The target is a globin from Myxococcia.

Target sequence: MSRTATAKDVASGAPLAEPAPDADALWRALETIAGCQEALVERLYEDFFARCPEARPLFGVYAIAEREEMVAETLRSIVALHEGEPWLEGNLEALGRSHEEYGVTSSMYPIFVESFVASVGAAAGVPLDEAAQTALRSAIAHVTERMRVAGEASARPT

Starting minibinder: MYFVSPLYQFYLSFYLKQGNYKKADELLRKIEEKYAEAIAEGFPDFAEFPVETEDGTVFYLRLYKR

A model of the two together, with the target as the first chain:
Amino acid sequence: MSRTATAKDVASGAPLAEPAPDADALWRALETIAGCQEALVERLYEDFFARCPEARPLFGVYAIAEREEMVAETLRSIVALHEGEPWLEGNLEALGRSHEEYGVTSSMYPIFVESFVASVGAAAGVPLDEAAQTALRSAIAHVTERMRVAGEASARPT
Amino acid sequence: MYFVSPLYQFYLSFYLKQGNYKKADELLRKIEEKYAEAIAEGFPDFAEFPVETEDGTVFYLRLYKR
């Protein structure tokens, strides 16, 4: 048995400081997702296609790996957002342009946010607590808004 | 041929960056179990996927036939 504040605390004699309050809630959401990854991917796309049928042609039958990648990119992006990574903005712009090339429209992004949040609770079999759900929704909404703006900009003729 | 799930890749990097080696090891064992049959029968003789460390360095983890 070990206490979480033991040998690690010695190694980090500086900040045992709690991460920002949103970080704890976001991390709880990420830990929940870790336990239900496969179910989340399946439920998300079922829910998303139910809310947004026009998105279905963007995900062909050979796109299972792309479905998992889209979820993974979302998770990488929200962690990078939380960590203040300087590369994130350029990466989101590139993702937004890429999604525009695939035919993703601006209206699909808010629908994806709500589908993602709803699907986590369904996949886990337990609702996320409200703080974790709010943190997750806010992080995904921020990331997708940056992508949406970049996609709209890239749609203009050169 | 097969590809390791990008979600497994994300969470392996996630736990390694946090120093949560217990969770990282549990996940690595799950990856090995899930893909052992495909790796054993695959061509090439291994599967390879990227893992990002806490300082942003990317290395490639290879899973070989037993």
């Amino acid at each position: 048995m070990s206490r979480t504040a033991t040998a690690k605390d010695v190694a980090s004699g500086a900040p045992l400081a709690e991460p920002a309050p949103d970080a704890d809630a976001l991390w709880r959401a990420l830990e929940t997702i870790a336990g239900c990854q496969e179910a989340l991917v399946e439920r998300l796309y079922e829910d998303f296609f139910a809310r947004c049928p026009e998105a279905r042609p963007l995900f062909g039958v050979y796109a299972i790996a792309e479905r998992e990648e889209m979820v993974a990119e979302t998770l990488r992006s929200i962690v990078a957002l939380h960590e203040g990574e300087p590369w994130l903005e350029g990466n989101l712009e590139a993702l937004g342009r890429s999604h525009e090339e695939y035919g993703v429209t601006s209206s699909m992004y808010p629908i994806f946010v709500e589908s993602f949040v709803a699907s986590v609770g369904a996949a886990a079999g337990v609702p996320l607590d409200e703080a974790a759900q709010t943190a997750l929704r806010s992080a995904i909404a921020h990331v997708t808004e940056r992508m949406r703006v970049a996609g709209e900009a890239s749609a203009r003729p050169t | 041929m097969y590809f390791v799930s990008p979600l497994y890749q994300f969470y392996l990097s996630f736990y390694l960056k946090q120093g949560n080696y217990k969770k990282a090891d549990e996940l690595l064992r799950k990856i090995e179990e899930k893909y052992a049959e495909a790796i054993a029968e695959g061509f090439p003789d291994f599967a390879e996927f990227p893992v990002e460390t806490e300082d942003g360095t990317v290395f490639y983890l290879r899973l070989y036939k037993r």

All structures and outcomes here are computed rather than measured, with each effect drawn from a comparison of predicted interfaces.

## Mutant 1

What does Pro6Thr + Phe14Met do to the starting binder?

Predicted affinity decreases sharply, so the start remains the working design. In the binder's first helix, Pro6 rests against target Glu68 and Glu69, and Phe14 against target Trp27, Leu30 and Val79. The mutant cannot be placed reliably. Flexible methionine may cover that hydrophobic patch less well than a ring, but either change could be responsible.

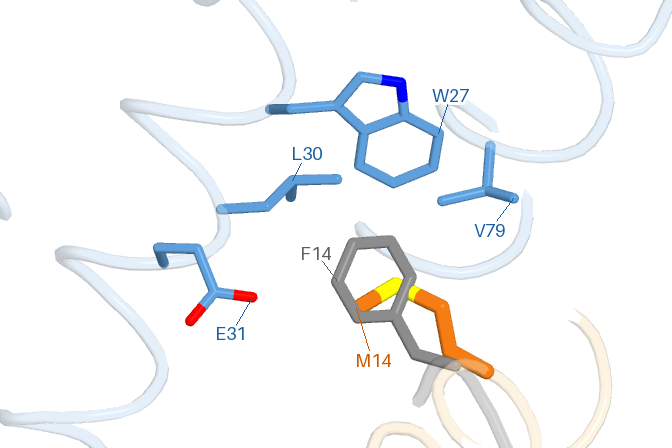
Phe14Met beside target Trp27, Leu30 and Val79, with the old side chain gray, the new one orange and target residues blue. Each close-up shows one of several predicted models, with close polar atoms joined by dashes; the description keeps to bonds found in a majority of the models.

## Mutant 2

How does Ser5Tyr + Tyr8Glu + Tyr15Asn + Lys34Arg fare?

It ranks far lower and is dropped. Binder Tyr8 and Tyr15 originally hydrogen-bond to target Glu38 and Glu31, respectively, and binder Lys34 forms a salt bridge with Glu38. No dependable pose emerges afterward. Repulsion between the new glutamate and Glu38 is one plausible cause.

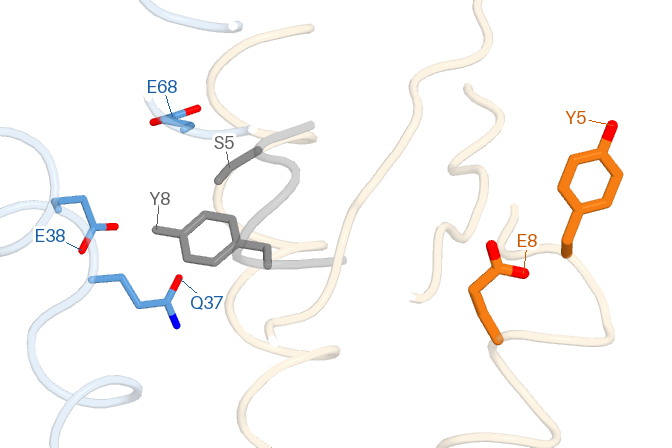
Ser5Tyr and Tyr8Glu, overlaid on the earlier pose, near target Gln37, Glu38 and Glu68.

## Mutant 3

What follows from Pro6Ala + Glu48Val?

Predicted affinity increases, and this becomes the working design. Ala6 keeps proline's contact with target Glu69 but not Glu68, while binder position 48 has no steady contact either way. The binder shifts: its Tyr8 leaves target Gln37, and its third strand brings Phe59 onto target Ala34, and Tyr60 and Arg62 onto target Glu38. The smaller alanine may permit this repositioning.

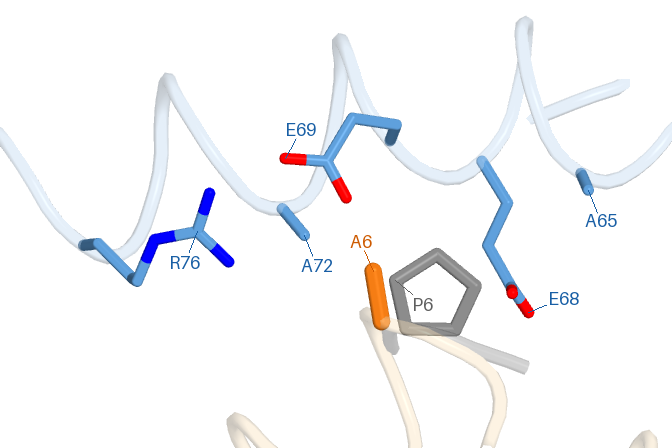
Pro6Ala near target Glu68, Glu69 and Ala72.

## Mutant 4

Where does Ser5Ala + Ala6Val + Phe10Met + Tyr15Leu rank?

It ranks far below the working design, and its placement is uncertain. Binder Phe10 had lain against target Leu75, Arg76 and Val79. Losing that ring, crowding position 6 with valine or removing the hydrogen bond from Tyr15 to target Glu31 could each contribute.

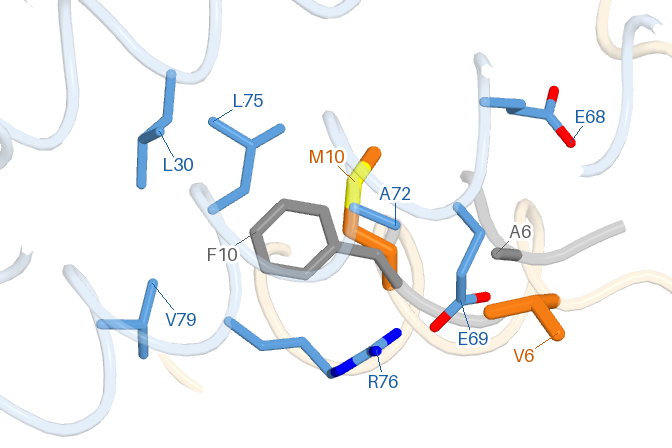
Phe10Met and Ala6Val, overlaid on the earlier pose, near target Glu69, Leu75, Arg76 and Val79.

## Mutant 5

What happens with Phe10Met + Phe59Val?

The mutant is predicted to bind much more weakly and is set aside. It replaces the rings that meet the target around Leu75 and at Ala34, and no reliable pose remains. Both replacements are hydrophobic, which suggests that size and shape matter at one or both sites.

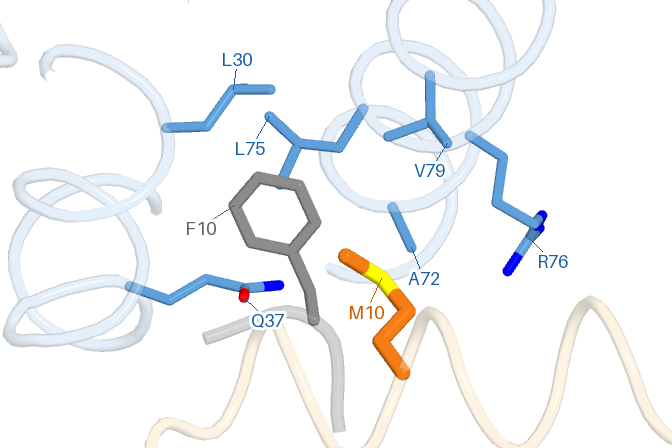
Phe10Met beside target Leu75, Arg76 and Val79.

## Mutant 6

What is the effect of Ser5Lys + Leu7Lys?

The pair is predicted to be severely damaging and is not kept. Binder Ser5 only grazes target Glu68, whereas Leu7 nestles among target Gln37, Glu68, Val71 and Ala72. The mutant has no trustworthy placement, perhaps because burying lysine's charge there is costly.

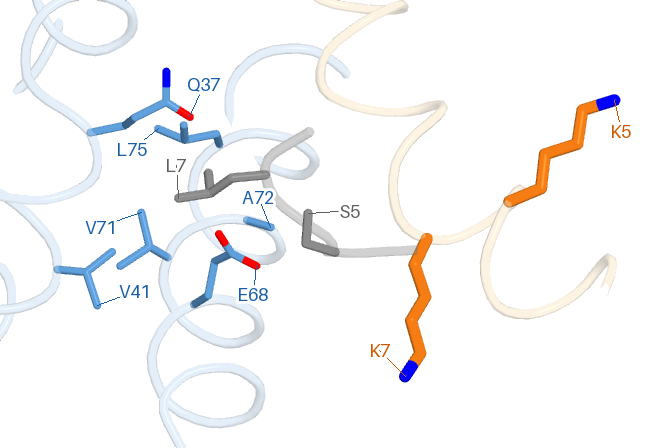
Leu7Lys and Ser5Lys, overlaid on the earlier pose, near target Glu68, Val71 and Ala72.

## Mutant 7

How does Tyr11Phe + Gln18Arg + Ile31Leu + Tyr35Leu compare?

It is predicted to bind more tightly and becomes the working design. In the first helix, Phe11 gives up tyrosine's hydrogen bonds to the target backbone at Leu30 and Ala34, but sits against Ile33, Ala34, Gln37 and Leu75. Binder Arg18 retains glutamine's contact with target Trp27 and adds a salt bridge to Asp24, while binder Lys17 now reaches target Val79 and Glu83. Positions 31 and 35, in the binder's second helix, make no steady target contact. The added charge pair may help, though no change is isolated.

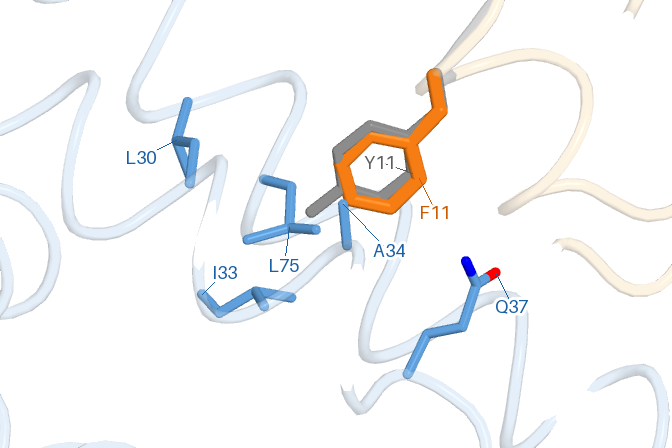
Tyr11Phe among target Leu30, Ile33, Ala34, Gln37 and Leu75.

## Mutant 8

What comes of Leu7Met + Lys17Pro?

Predicted affinity decreases greatly, and neither change is retained. Met7 keeps leucine's contacts and adds target Gln37 and Leu75. Pro17, however, loses lysine's contact with target Val79 and its salt bridge to Glu83, and binder Arg18 separates from target Asp24. Proline lacks a backbone amide hydrogen and may distort this end of the helix.

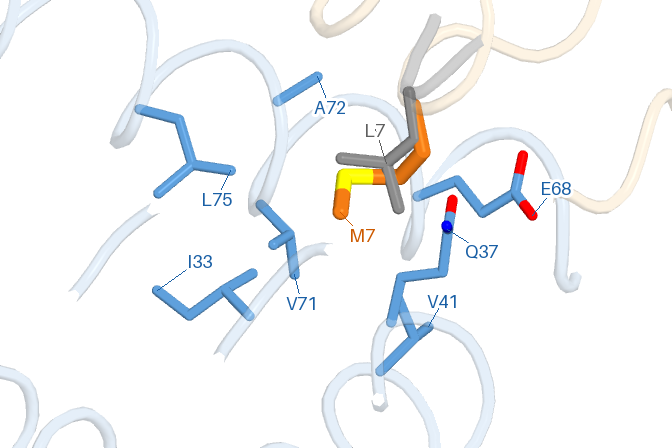
Leu7Met among target Gln37, Glu68, Val71, Ala72 and Leu75.

## Mutant 9

How does the design respond to Leu7Gln + Phe14Trp?

The mutant is expected to be a much weaker binder and is discarded. Gln7 touches target Ala72 but loses Glu68 and Val71. Trp14 keeps target Trp27 and Leu30 and adds Glu31, yet binder Lys17 and Arg18 lose target Val79 and Asp24, respectively. Glutamine may be too polar for its site, or tryptophan may displace the helix.

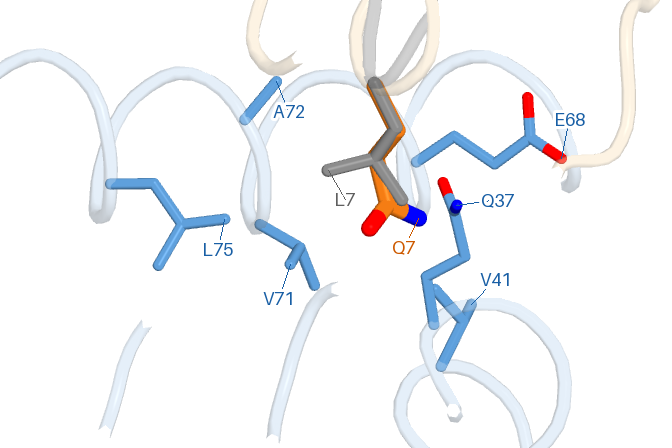
Leu7Gln near target Glu68, Val71 and Ala72.

## Mutant 10

What does Val48Glu + Arg66His do?

It ranks higher and becomes the working design, restoring the original Glu48. Neither position, in the binder's second strand and at its tail, contacts the target steadily before or after, and binder Tyr15 loses its hydrogen bond to target Glu31. The contacts do not explain the gain.

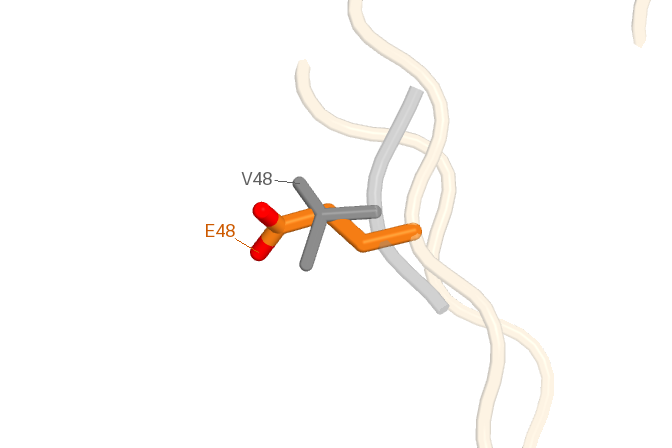
Val48Glu, with no target residue close enough to draw.

## Mutant 11

How does Phe10Pro + Phe11Leu + Lys17Arg + Tyr60Gln perform?

It is predicted to bind far more weakly, so the working design stands. Binder Phe10 and Phe11 had both met target Leu75, and Tyr60 had leaned on target Glu38. Removing these rings while putting proline inside the helix plausibly explains why no convincing pose is found.

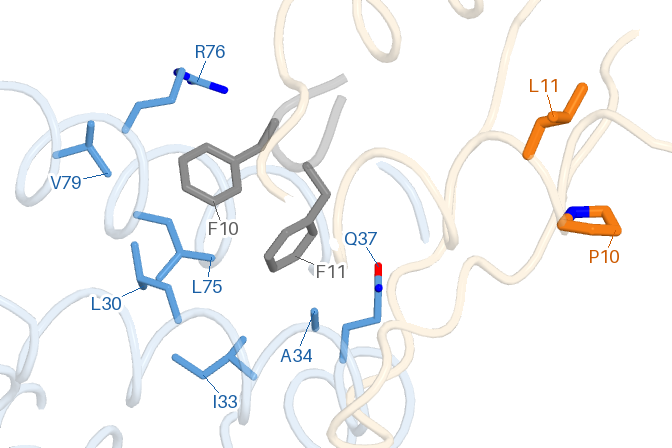
Phe11Leu and Phe10Pro, overlaid on the earlier pose, near target Ile33, Ala34, Leu75 and Val79.

## Mutant 12

What results from Leu7Arg + Tyr15Trp?

Predicted affinity decreases steeply, and the mutant is dropped. Binder Leu7 had fitted against target Glu68, Val71 and Ala72, while Tyr15 only brushed target Glu31 and Ala34. The new pose is uncertain. As with lysine, charge at position 7 seems poorly suited, although tryptophan's bulk may also interfere.

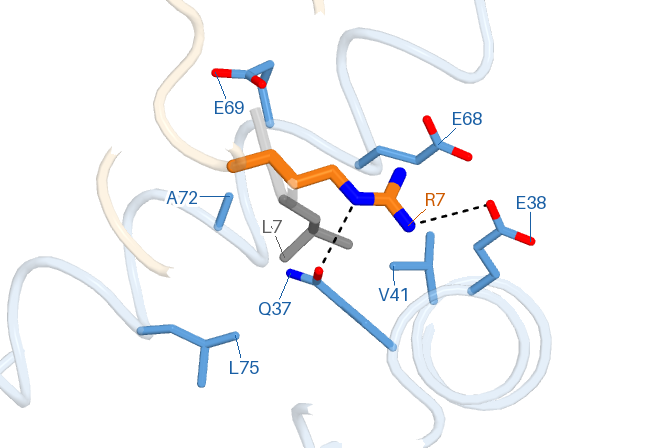
Leu7Arg near target Gln37, Glu68 and Ala72.

## Mutant 13

Where does Leu7Met + Phe10Leu + Tyr15His + Tyr60Glu stand?

It ranks much lower and is left behind, with no secure placement. Leu10 may fill less of the target surface at Leu75, Arg76 and Val79, and Glu60 puts a negative charge where tyrosine met target Glu38. These effects cannot be separated from the other changes.

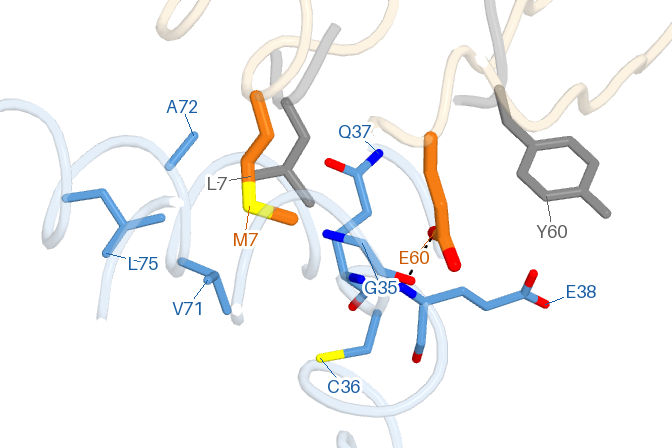
Leu7Met and Tyr60Glu near target Gln37, Glu38, Val71 and Ala72.

## Mutant 14

What about Ala6Ser + Phe10Tyr + Lys17Arg + Phe59Val?

The combination is predicted to be strongly damaging and is not adopted. Ser6 adds a hydrogen bond to target Glu69, Arg17 adds a salt bridge to target Glu83, and Tyr10 keeps phenylalanine's partners. Val59 loses target Ala34 and only skims Gln37. That lost packing, or the cost of burying the Tyr10 hydroxyl, may outweigh the new polar contacts.

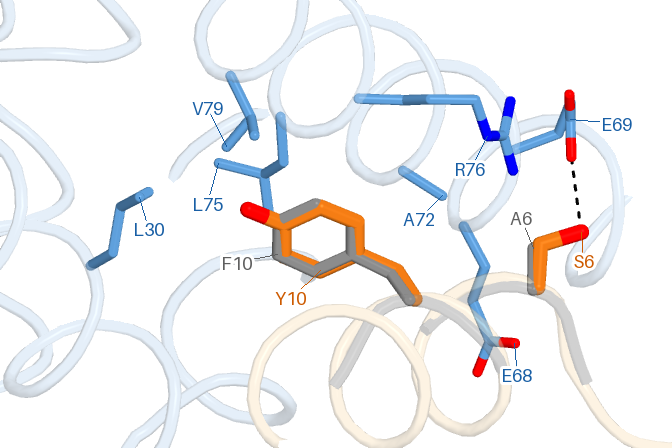
Phe10Tyr and Ala6Ser near target Glu69, Leu75, Arg76 and Val79.

## Mutant 15

How does Ala6Gly + Phe11Tyr turn out?

It is predicted to be tolerated, ranking about level, and the working design stays. Tyr11 regains hydrogen bonds to the target backbone at Leu30 and Ala34, but Gly6 makes only glancing contact where alanine met target Glu69. Binder Lys17 leaves target Val79, and binder Glu48 approaches the like-charged target Glu38. Gains and losses may cancel, or both changes may matter little.

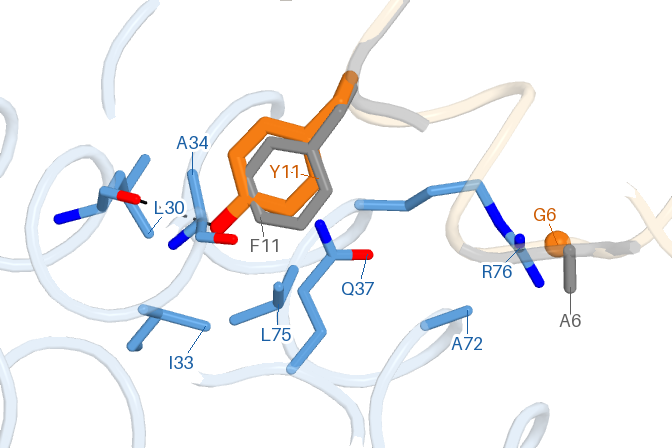
Phe11Tyr and Ala6Gly near target Leu30, Ala34, Gln37 and Ala72.

## Mutant 16

What is the outcome of Val58Thr + Arg62Phe?

This mutant is expected to be a weaker binder and is not kept. In the third strand, Phe62 trades arginine's salt bridges with target Glu38 and Glu68 for packing against Ile64 and Glu68. Binder position 58 remains marginal, and Tyr60 gains a hydrogen bond to target Glu38. Positive charge probably suits this acidic patch better than a ring does.

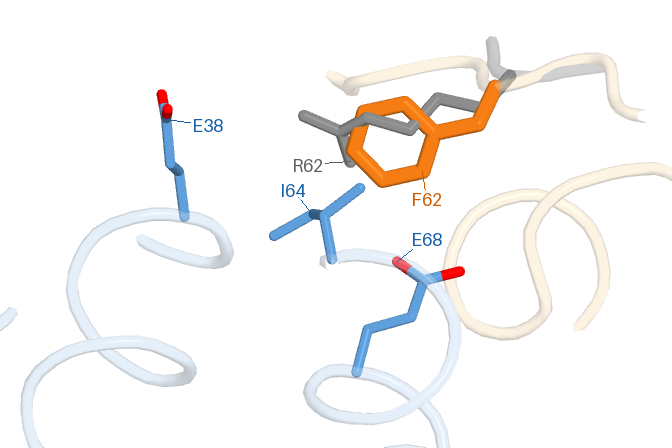
Arg62Phe near target Glu38, Ile64 and Glu68.

## What the predictions favor

The best design comes from mutant 10 and ranks far higher than the start. It carries Pro6Ala + Tyr11Phe + Gln18Arg + Ile31Leu + Tyr35Leu + Arg66His.

Final sequence: MYFVSALYQFFLSFYLKRGNYKKADELLRKLEEKLAEAIAEGFPDFAEFPVETEDGTVFYLRLYKH

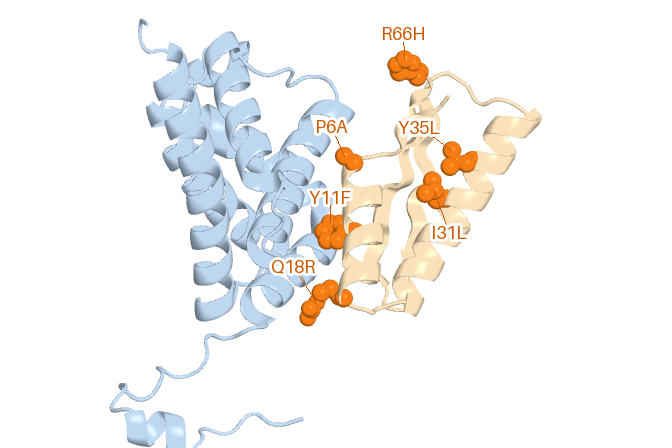
The final complex, with the target pale blue, the binder pale orange and side chains that differ from the start as orange spheres.

Because every mutant combines changes, preferences at single positions are inferences. The predictions favor a hydrophobic face on the binder's first helix: Leu7 against target Val71 and Ala72, Phe10 against target Leu75 and Val79, phenylalanine or tyrosine at 11 against target Ile33 and Ala34, and Phe14 against target Trp27 and Leu30. A small residue suits position 6.

Around that core, they favor third-strand rings, with Phe59 on target Ala34, Tyr60 on target Glu38 and Tyr64 on target Ala65. They also favor positive charges facing the target's acids: Arg18 toward Asp24, and Arg62 toward Glu38 and Glu68.

They disfavor polar or charged residues at binder position 7, replacement of the phenylalanines at 10, 14 and 59, proline at 10 or 17, and acids at 8 or 60, beside target Glu38.